Nanobody design against a MaoC family dehydratase

Our target is a MaoC family dehydratase from Nitrospinaceae, or possibly one domain of it.

Target sequence: MPKFKEIQIGDSASIERVICLKDIETFSNLTGDKNPLHVDQSFAEKSKFGSRVAHGMLTSSFISTLIGVTLPGEGSIITNISLDFRKPVFIDDSLRTTIEVTKKIDLSKQVHFKIKICNQHSEVVISGIVKAICRE

Starting nanobody: QVQLQESGGGLVQPGGSLRLSCAASGFTISKYEMRWYRQAPGEEREFVAFIYARGGSTNYADSVKGRFTISRDNGKNTLYLQMNSLKPEDTAVYFCVARVGAMEFSWGQGTQVTVSS

The two are predicted to dock like this:
Amino acid sequence: MPKFKEIQIGDSASIERVICLKDIETFSNLTGDKNPLHVDQSFAEKSKFGSRVAHGMLTSSFISTLIGVTLPGEGSIITNISLDFRKPVFIDDSLRTTIEVTKKIDLSKQVHFKIKICNQHSEVVISGIVKAICRE
Amino acid sequence: QVQLQESGGGLVQPGGSLRLSCAASGFTISKYEMRWYRQAPGEEREFVAFIYARGGSTNYADSVKGRFTISRDNGKNTLYLQMNSLKPEDTAVYFCVARVGAMEFSWGQGTQVTVSS
Repeated sequence: MPKFKEIQIGDSASIERVICLKDIETFSNLTGDKNPLHVDQSFAEKSKFGSRVAHGMLTSSFISTLIGVTLPGEGSIITNISLDFRKPVFIDDSLRTTIEVTKKIDLSKQVHFKIKICNQHSEVVISGIVKAICRE
Repeated sequence: QVQLQESGGGLVQPGGSLRLSCAASGFTISKYEMRWYRQAPGEEREFVAFIYARGGSTNYADSVKGRFTISRDNGKNTLYLQMNSLKPEDTAVYFCVARVGAMEFSWGQGTQVTVSS
């Protein structure tokens, strides 16, 4: 796990996750977000999507995994997330989340990242920025 | 190029069975959500069933639950719809559909199913 001084602009990390039905059910129960588009087959099949879609907050959550585990890693604190939800994510879609360092602020040990989340069709489903403070 | 070709339609008596096939080319069906839709004369297209990418979890319209089964054979790159206990109300053109992007779909030409005594 790199210390703040070792982090350079252009450094990146990525993680790949399949969004399964159990993930959606767990997230719905945990957060109380039971919007029928996510949890009700009959409702979702009649929608423009034709099937249930994952919560946007669930599909973006792996940004937190990258920040907290990989880059900057252990002890880092997310201070800001700004995201655009561009396309829906369906059950069993495969997502690749990538963060890339765009800016460093030495005084506060703050790092800014651009975010891209792509599906198995190479479409960007989520984009945005994250700011985090490094432990050291 | 994504291509879908349905087959297995025909004339059948009420209570009978048919199995529809959809041969796919230009993509690997196991990576994509696959669906069946149907359209009776003068009606809008109606959702019948889907099977999710990879894991193969399924869902059905209420009107066909317990009678129809969607499945796929990844080795043959083929989607199936097993239709049992057919009713005259099931008479329609049946379409194989692939979700090839988040909101992009590729449709087959359809196969006619006629349930008549």

The site is made largely of loops, including the target's Lys48 to Arg52, Lys87, Pro88, Phe90, Ile91, His121 and Glu123. Strands supply Val18, Asp92 and Asp93, and helices add Leu21, Gln41 and Glu45. Numbering runs sequentially along each chain and follows no antibody scheme.

Every structure and outcome here is a computer prediction, with nothing measured. Each variant is built on the best design so far, which we call the reference, and compared with it. All substitutions are in the nanobody.

1. We begin with G55N in CDR2, plus V100L and A102G in CDR3. Gly55 grazes the target's Asp92, and Val100 hydrogen-bonds through its backbone to the target's His121. Ala102 rests against the target's Lys87 and Pro88, with a backbone hydrogen bond to Glu123. The combination is predicted to be deleterious. It yields no reliable binding geometry, and we cannot single out a cause.

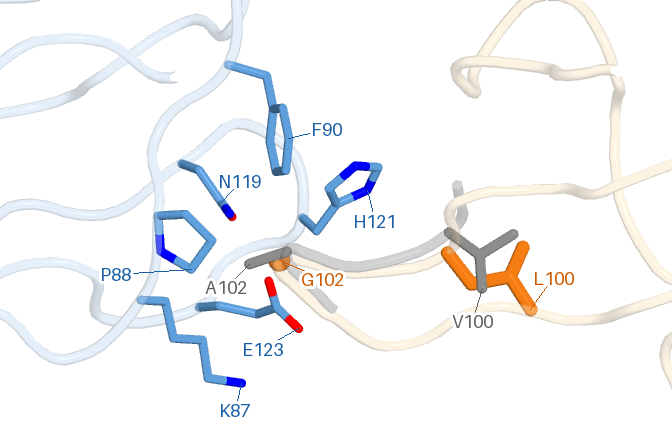
A102G and V100L near the target's Lys87, Pro88, His121 and Glu123, with old side chains in gray, new ones in orange and target residues in blue. The close-ups each come from a single predicted structure, whose polar contacts are dashed; the discussion ignores those that don't recur across predictions.

2. A102Q puts a longer, polar side chain where alanine meets the target's Lys87, Pro88 and Glu123. The predicted effect is deleterious, and the complex cannot be placed with confidence. Glutamine may need more room than this spot offers.

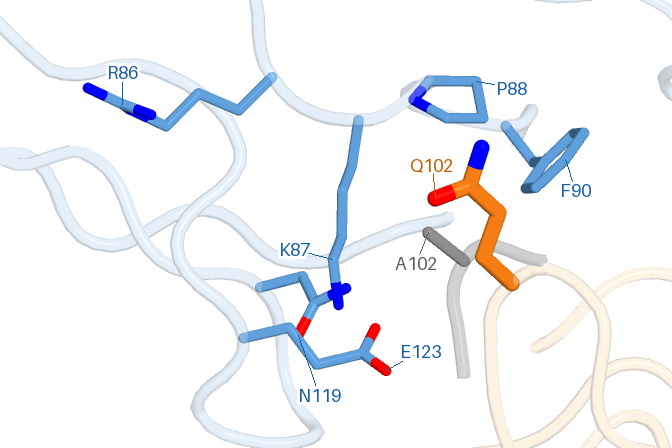
A102Q beside the target's Lys87, Pro88 and Glu123.

3. V100S replaces the valine whose backbone bonds to the target's His121. This is predicted to be beneficial, and it becomes the reference. Serine only brushes His121. Elsewhere, the nanobody's Arg35 and Arg99 gain hydrogen bonds to the target backbone at Gly50 and Phe49 respectively, and its Ala53 meets the target's Asp92, while Arg99 loses its salt bridge to the target's Asp93. The loops may be settling differently, since serine's own contacts do not explain the gain.

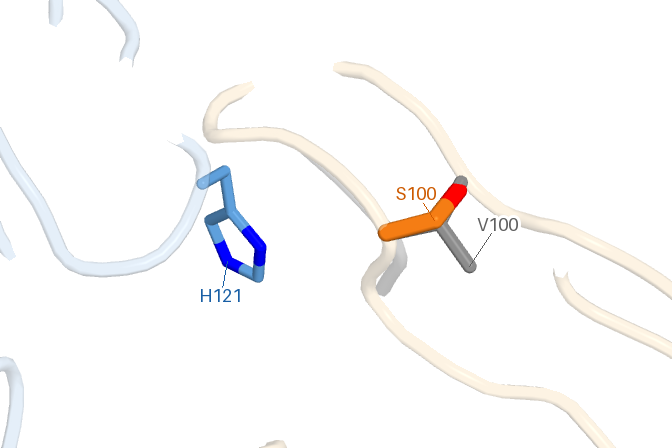
V100S next to the target's His121.

4. Next come F50H and S57R in CDR2, with S100I. Phe50 lies against the target's Gln41 and Ser51, Ser57 has no stable partner, and Ser100 skims the target's His121. Together they are predicted to be beneficial, so all three go forward. His50 makes lighter contact, Arg57 reaches the target's Leu21, and Ile100 restores the backbone bond to His121. Arg99 regains its salt bridge, Arg35 shifts its hydrogen bond from the target's Gly50 to Phe49, and the nanobody's Glu33 loses one to Ser51. The added contact with Leu21 may help, but no substitution can take sole credit.

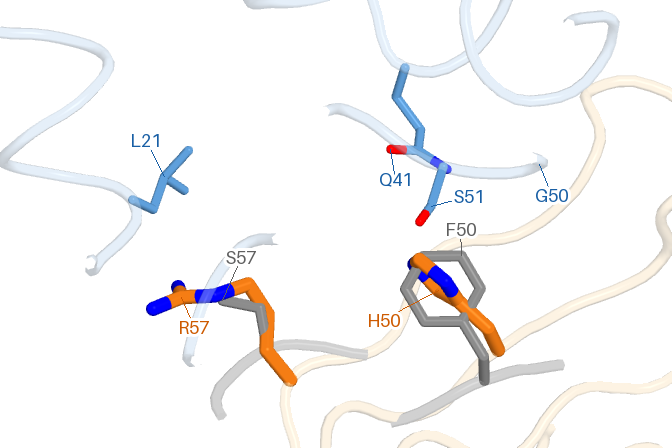
F50H and S57R with the target's Leu21, Gln41, Gly50 and Ser51.

5. I100V trims a carbon from the isoleucine whose backbone bonds to the target's His121. The prediction is neutral, and we keep Ile100. Valine makes the same bond, as we might expect of a main-chain interaction.

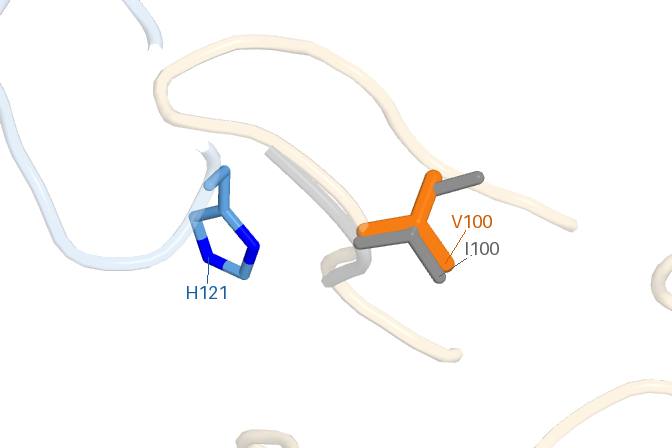
I100V alongside the target's His121.

6. In CDR1, Y32L removes an aromatic ring that leans on the target's His121. The substitution is predicted to be beneficial and joins the reference. Leucine hardly reaches His121, but in CDR2, Tyr52 gains a hydrogen bond to the target's Arg52, and the backbone of Arg54 gains one to the target's Asp92. Perhaps the smaller side chain lets CDR2 seat more closely.

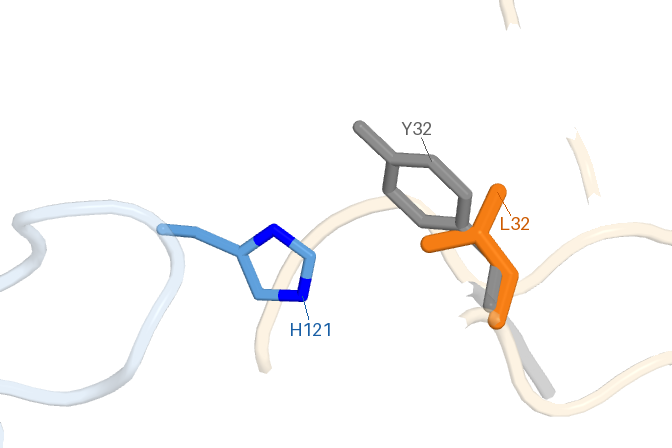
Y32L near the target's His121.

7. R54L changes a CDR2 arginine that touches the target's Val18 and Asp92 and hydrogen-bonds to Asp92 through both its side chain and its backbone. It comes out neutral in the prediction, so Arg54 stays. Leucine loses Val18 and the side-chain bond, but keeps the backbone bond and the packing at Asp92. The positive charge therefore seems dispensable.

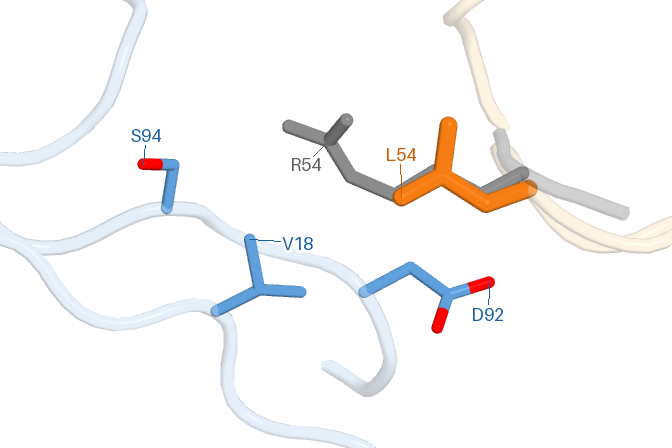
R54L with the target's Val18, Asp92 and Ser94.

8. R35Y replaces the CDR1 arginine that lies against the target's Gly50 and hydrogen-bonds to the backbone of Phe49. The predicted effect is strongly deleterious. Tyrosine still meets Gly50 but loses the bond. The nanobody's Arg99 now bonds to that backbone and gives up the target's Asp93, while its Tyr52 and Met103 pick up the target's Gln41 and Lys48. Arginine's flexible reach probably serves a backbone carbonyl better than a rigid ring can.

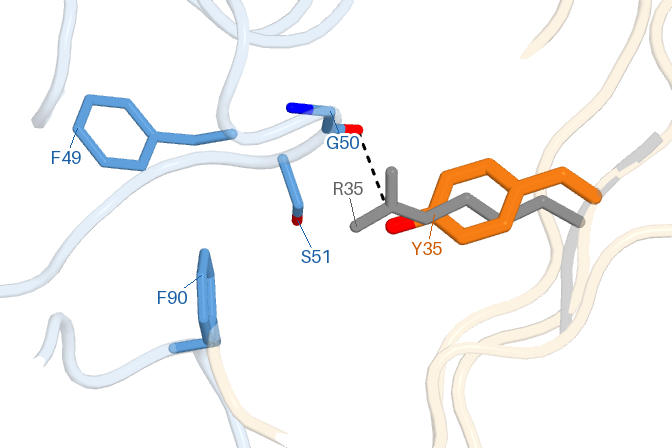
R35Y beside the target's Phe49, Gly50, Ser51 and Phe90.

9. Now we combine R54S, G101Y and M103L. Arg54 engages the target's Val18 and Asp92. In CDR3, Gly101 lightly touches the target's His121 and Glu123, and Met103 nestles among its Phe49, Pro88 and Phe90. This variant is predicted to be strongly deleterious, with no dependable model of the complex. Bulk at 101 or branching at 103 could disturb the fit, but the effects cannot be separated.

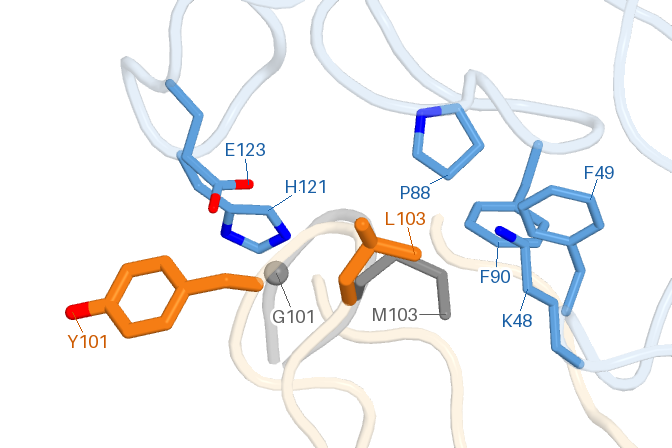
M103L and G101Y among the target's Phe49, Pro88, Phe90, His121 and Glu123.

10. G101L, on its own, adds a side chain where glycine skims the target's His121 and Glu123. The prediction is strongly deleterious. Leucine does press against both residues, and the nanobody's Arg57 gains a salt bridge to the target's Asp92, but Arg54 loses its backbone bond there. More contact need not mean a better fit: CDR3 may depend on glycine's small size or backbone freedom.

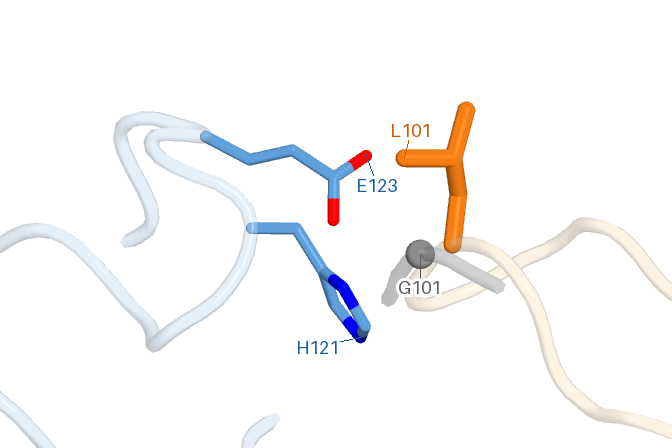
G101L next to the target's His121 and Glu123.

11. A102S adds a hydroxyl to the alanine that sits by the target's Lys87 and Pro88 and bonds to Glu123. Here the predicted effect is neutral, and alanine is retained. Serine keeps the Lys87 contact and the backbone bond to Glu123, and it hydrogen-bonds to the backbone of Pro88. It is apparently small enough to fit, though the new bond brings no clear advantage.

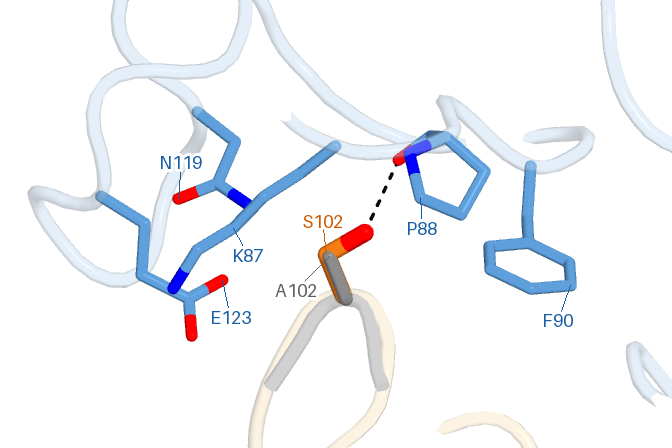
A102S with the target's Lys87, Pro88 and Glu123.

12. L32M, R54Y and G101T span all three CDRs. Leu32 is at the fringe of the target's His121, Arg54 engages its Val18 and Asp92, and Gly101 grazes its His121 and Glu123. The set is predicted to be strongly deleterious and gives no convincing binding mode. Losing Gly101 is a plausible cause, given variant 10, though the other substitutions may contribute.

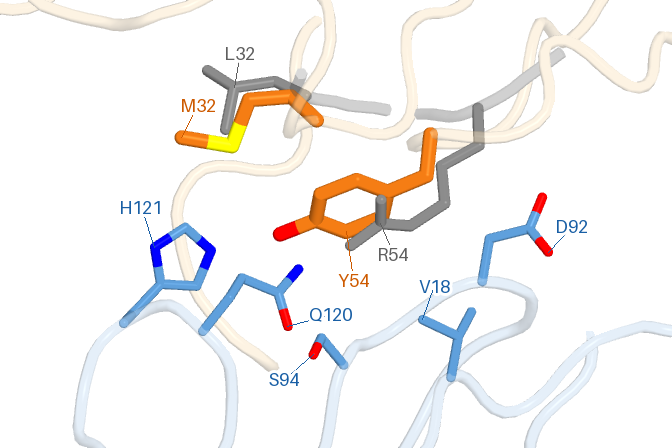
R54Y and L32M near the target's Val18, Asp92 and His121.

13. A102V puts a branched, hydrophobic side chain in place of the alanine next to the target's Lys87, Pro88 and Glu123. A strongly deleterious effect is predicted, and the placement of the nanobody becomes uncertain. With serine tolerated and both glutamine and valine disfavored, the likely limit here is size.

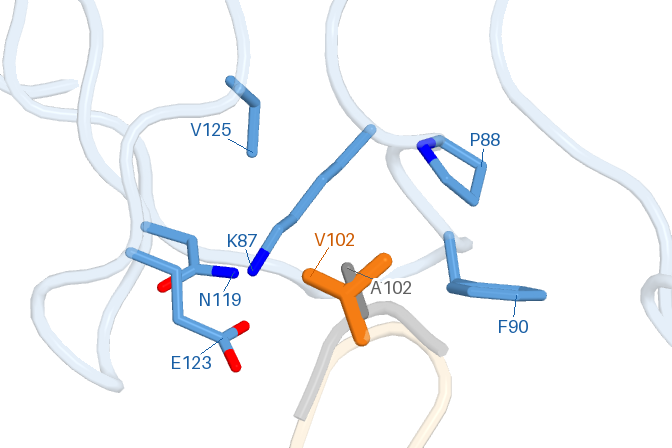
A102V among the target's Lys87, Pro88, Phe90, Glu123 and Val125.

14. We turn to H50S, I100L and M103K. His50 brushes the target's Gln41 and Ser51, Ile100 bonds through its backbone to the target's His121, and Met103 contacts the target's Phe49, Pro88 and Phe90. These are jointly predicted to be strongly deleterious, leaving no trustworthy complex to inspect. A charged lysine in that hydrophobic patch could be costly, but it is not tested alone.

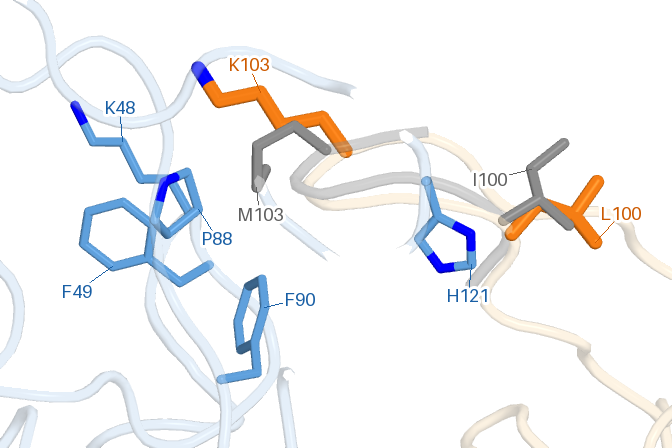
M103K and I100L with the target's Phe49, Pro88, Phe90 and His121.

15. L32G comes with R99W and F105Y in CDR3. Leu32 and Phe105 make glancing contact with the target's His121 and Phe49 respectively, while Arg99 lies against the target's Phe90 and forms a salt bridge with Asp93. The prediction is strongly deleterious, with no well-defined complex. Tryptophan cannot form that salt bridge, but variant 3 improved without it, so the ring's bulk or the other substitutions may matter too.

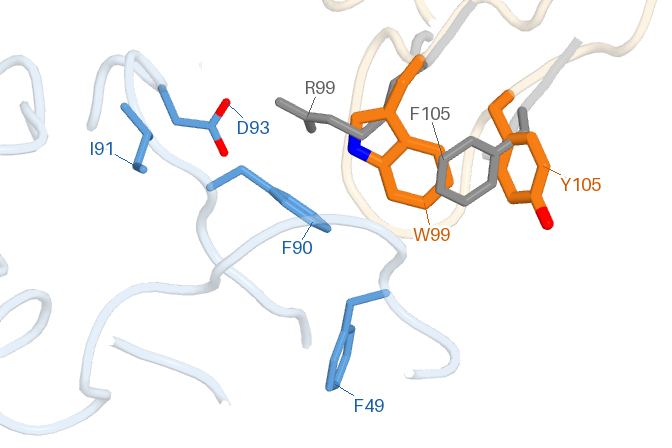
R99W and F105Y, overlaid on the reference's pose, near the target's Phe49, Phe90, Ile91 and Asp93.

16. Y52W enlarges the CDR2 tyrosine that rests on the target's Ile91 and hydrogen-bonds to its Arg52. This is predicted to be strongly deleterious. Tryptophan touches the target's Leu21, Arg52 and Ile91, but the hydrogen bond is gone. Broader packing apparently cannot make up for the missing hydroxyl, or the larger ring fits poorly.

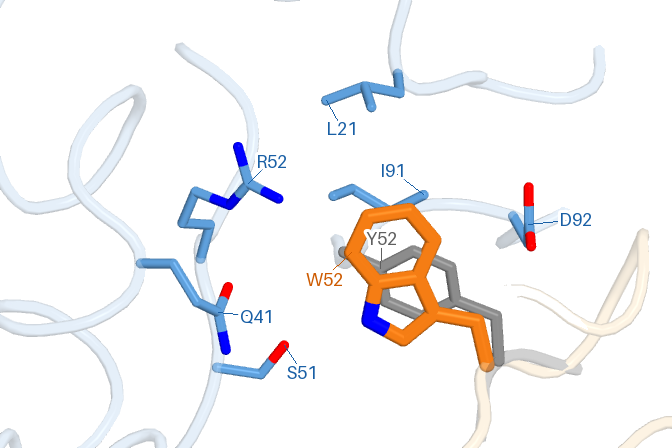
Y52W beside the target's Leu21, Arg52 and Ile91.

17. E104I removes a CDR3 negative charge that lies at the edge of the target's Glu123. The outcome is predicted to be neutral, and Glu104 remains. Isoleucine makes equally faint contact, suggesting that repulsion between the glutamates costs little.

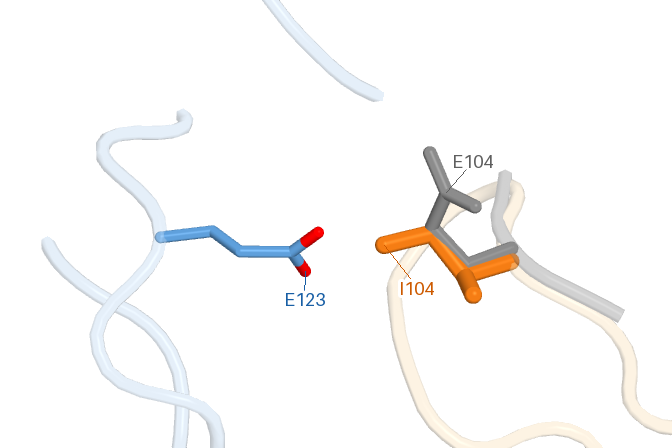
E104I near the target's Glu123.

The best design overall is variant 6, which carries Y32L, F50H, S57R and V100I. It is predicted to bind far better than the starting nanobody, and its interface is modelled with confidence.

Final nanobody: QVQLQESGGGLVQPGGSLRLSCAASGFTISKLEMRWYRQAPGEEREFVAHIYARGGRTNYADSVKGRFTISRDNGKNTLYLQMNSLKPEDTAVYFCVARIGAMEFSWGQGTQVTVSS

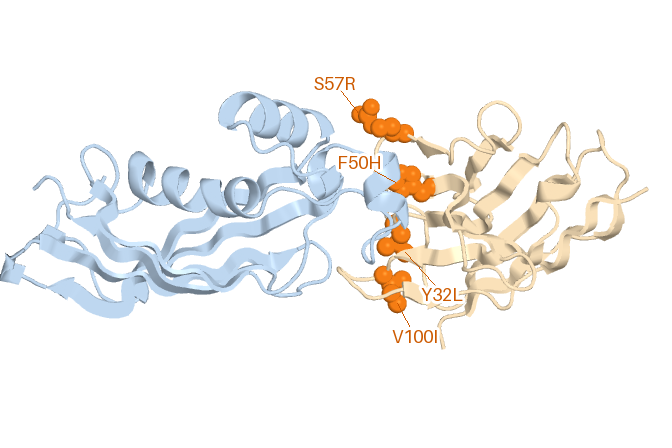
The final complex, with the target in pale blue, the nanobody in pale orange and side chains that differ from the start as orange spheres.

So what does this target want from a binder? In CDR3, the predictions favor a compact loop with backbone hydrogen bonds from position 100 to the target's His121 and from position 102 to its Glu123. That means isoleucine or valine at 100, glycine at 101, and alanine or serine at 102. They also support keeping Met103 in the hydrophobic patch of the target's Phe49, Pro88 and Phe90, and Arg99 by its Phe90 and Asp93, although those positions are changed only in combinations.

In the other loops, the predictions favor Arg35 for reaching the backbone of the target's Phe49, Tyr52 for its Arg52 and Ile91, and leucine over tyrosine at 32. His50 and Arg57 are supported as a pair, with Arg57 extending to the target's Leu21. Position 54 accepts arginine or leucine, both making the backbone bond to the target's Asp92, and 104 accepts glutamate or isoleucine.

Above all, the predictions argue against added bulk at 101 and 102, and against trading the hydrogen bonds of the nanobody's Arg35 or Tyr52 for packing alone.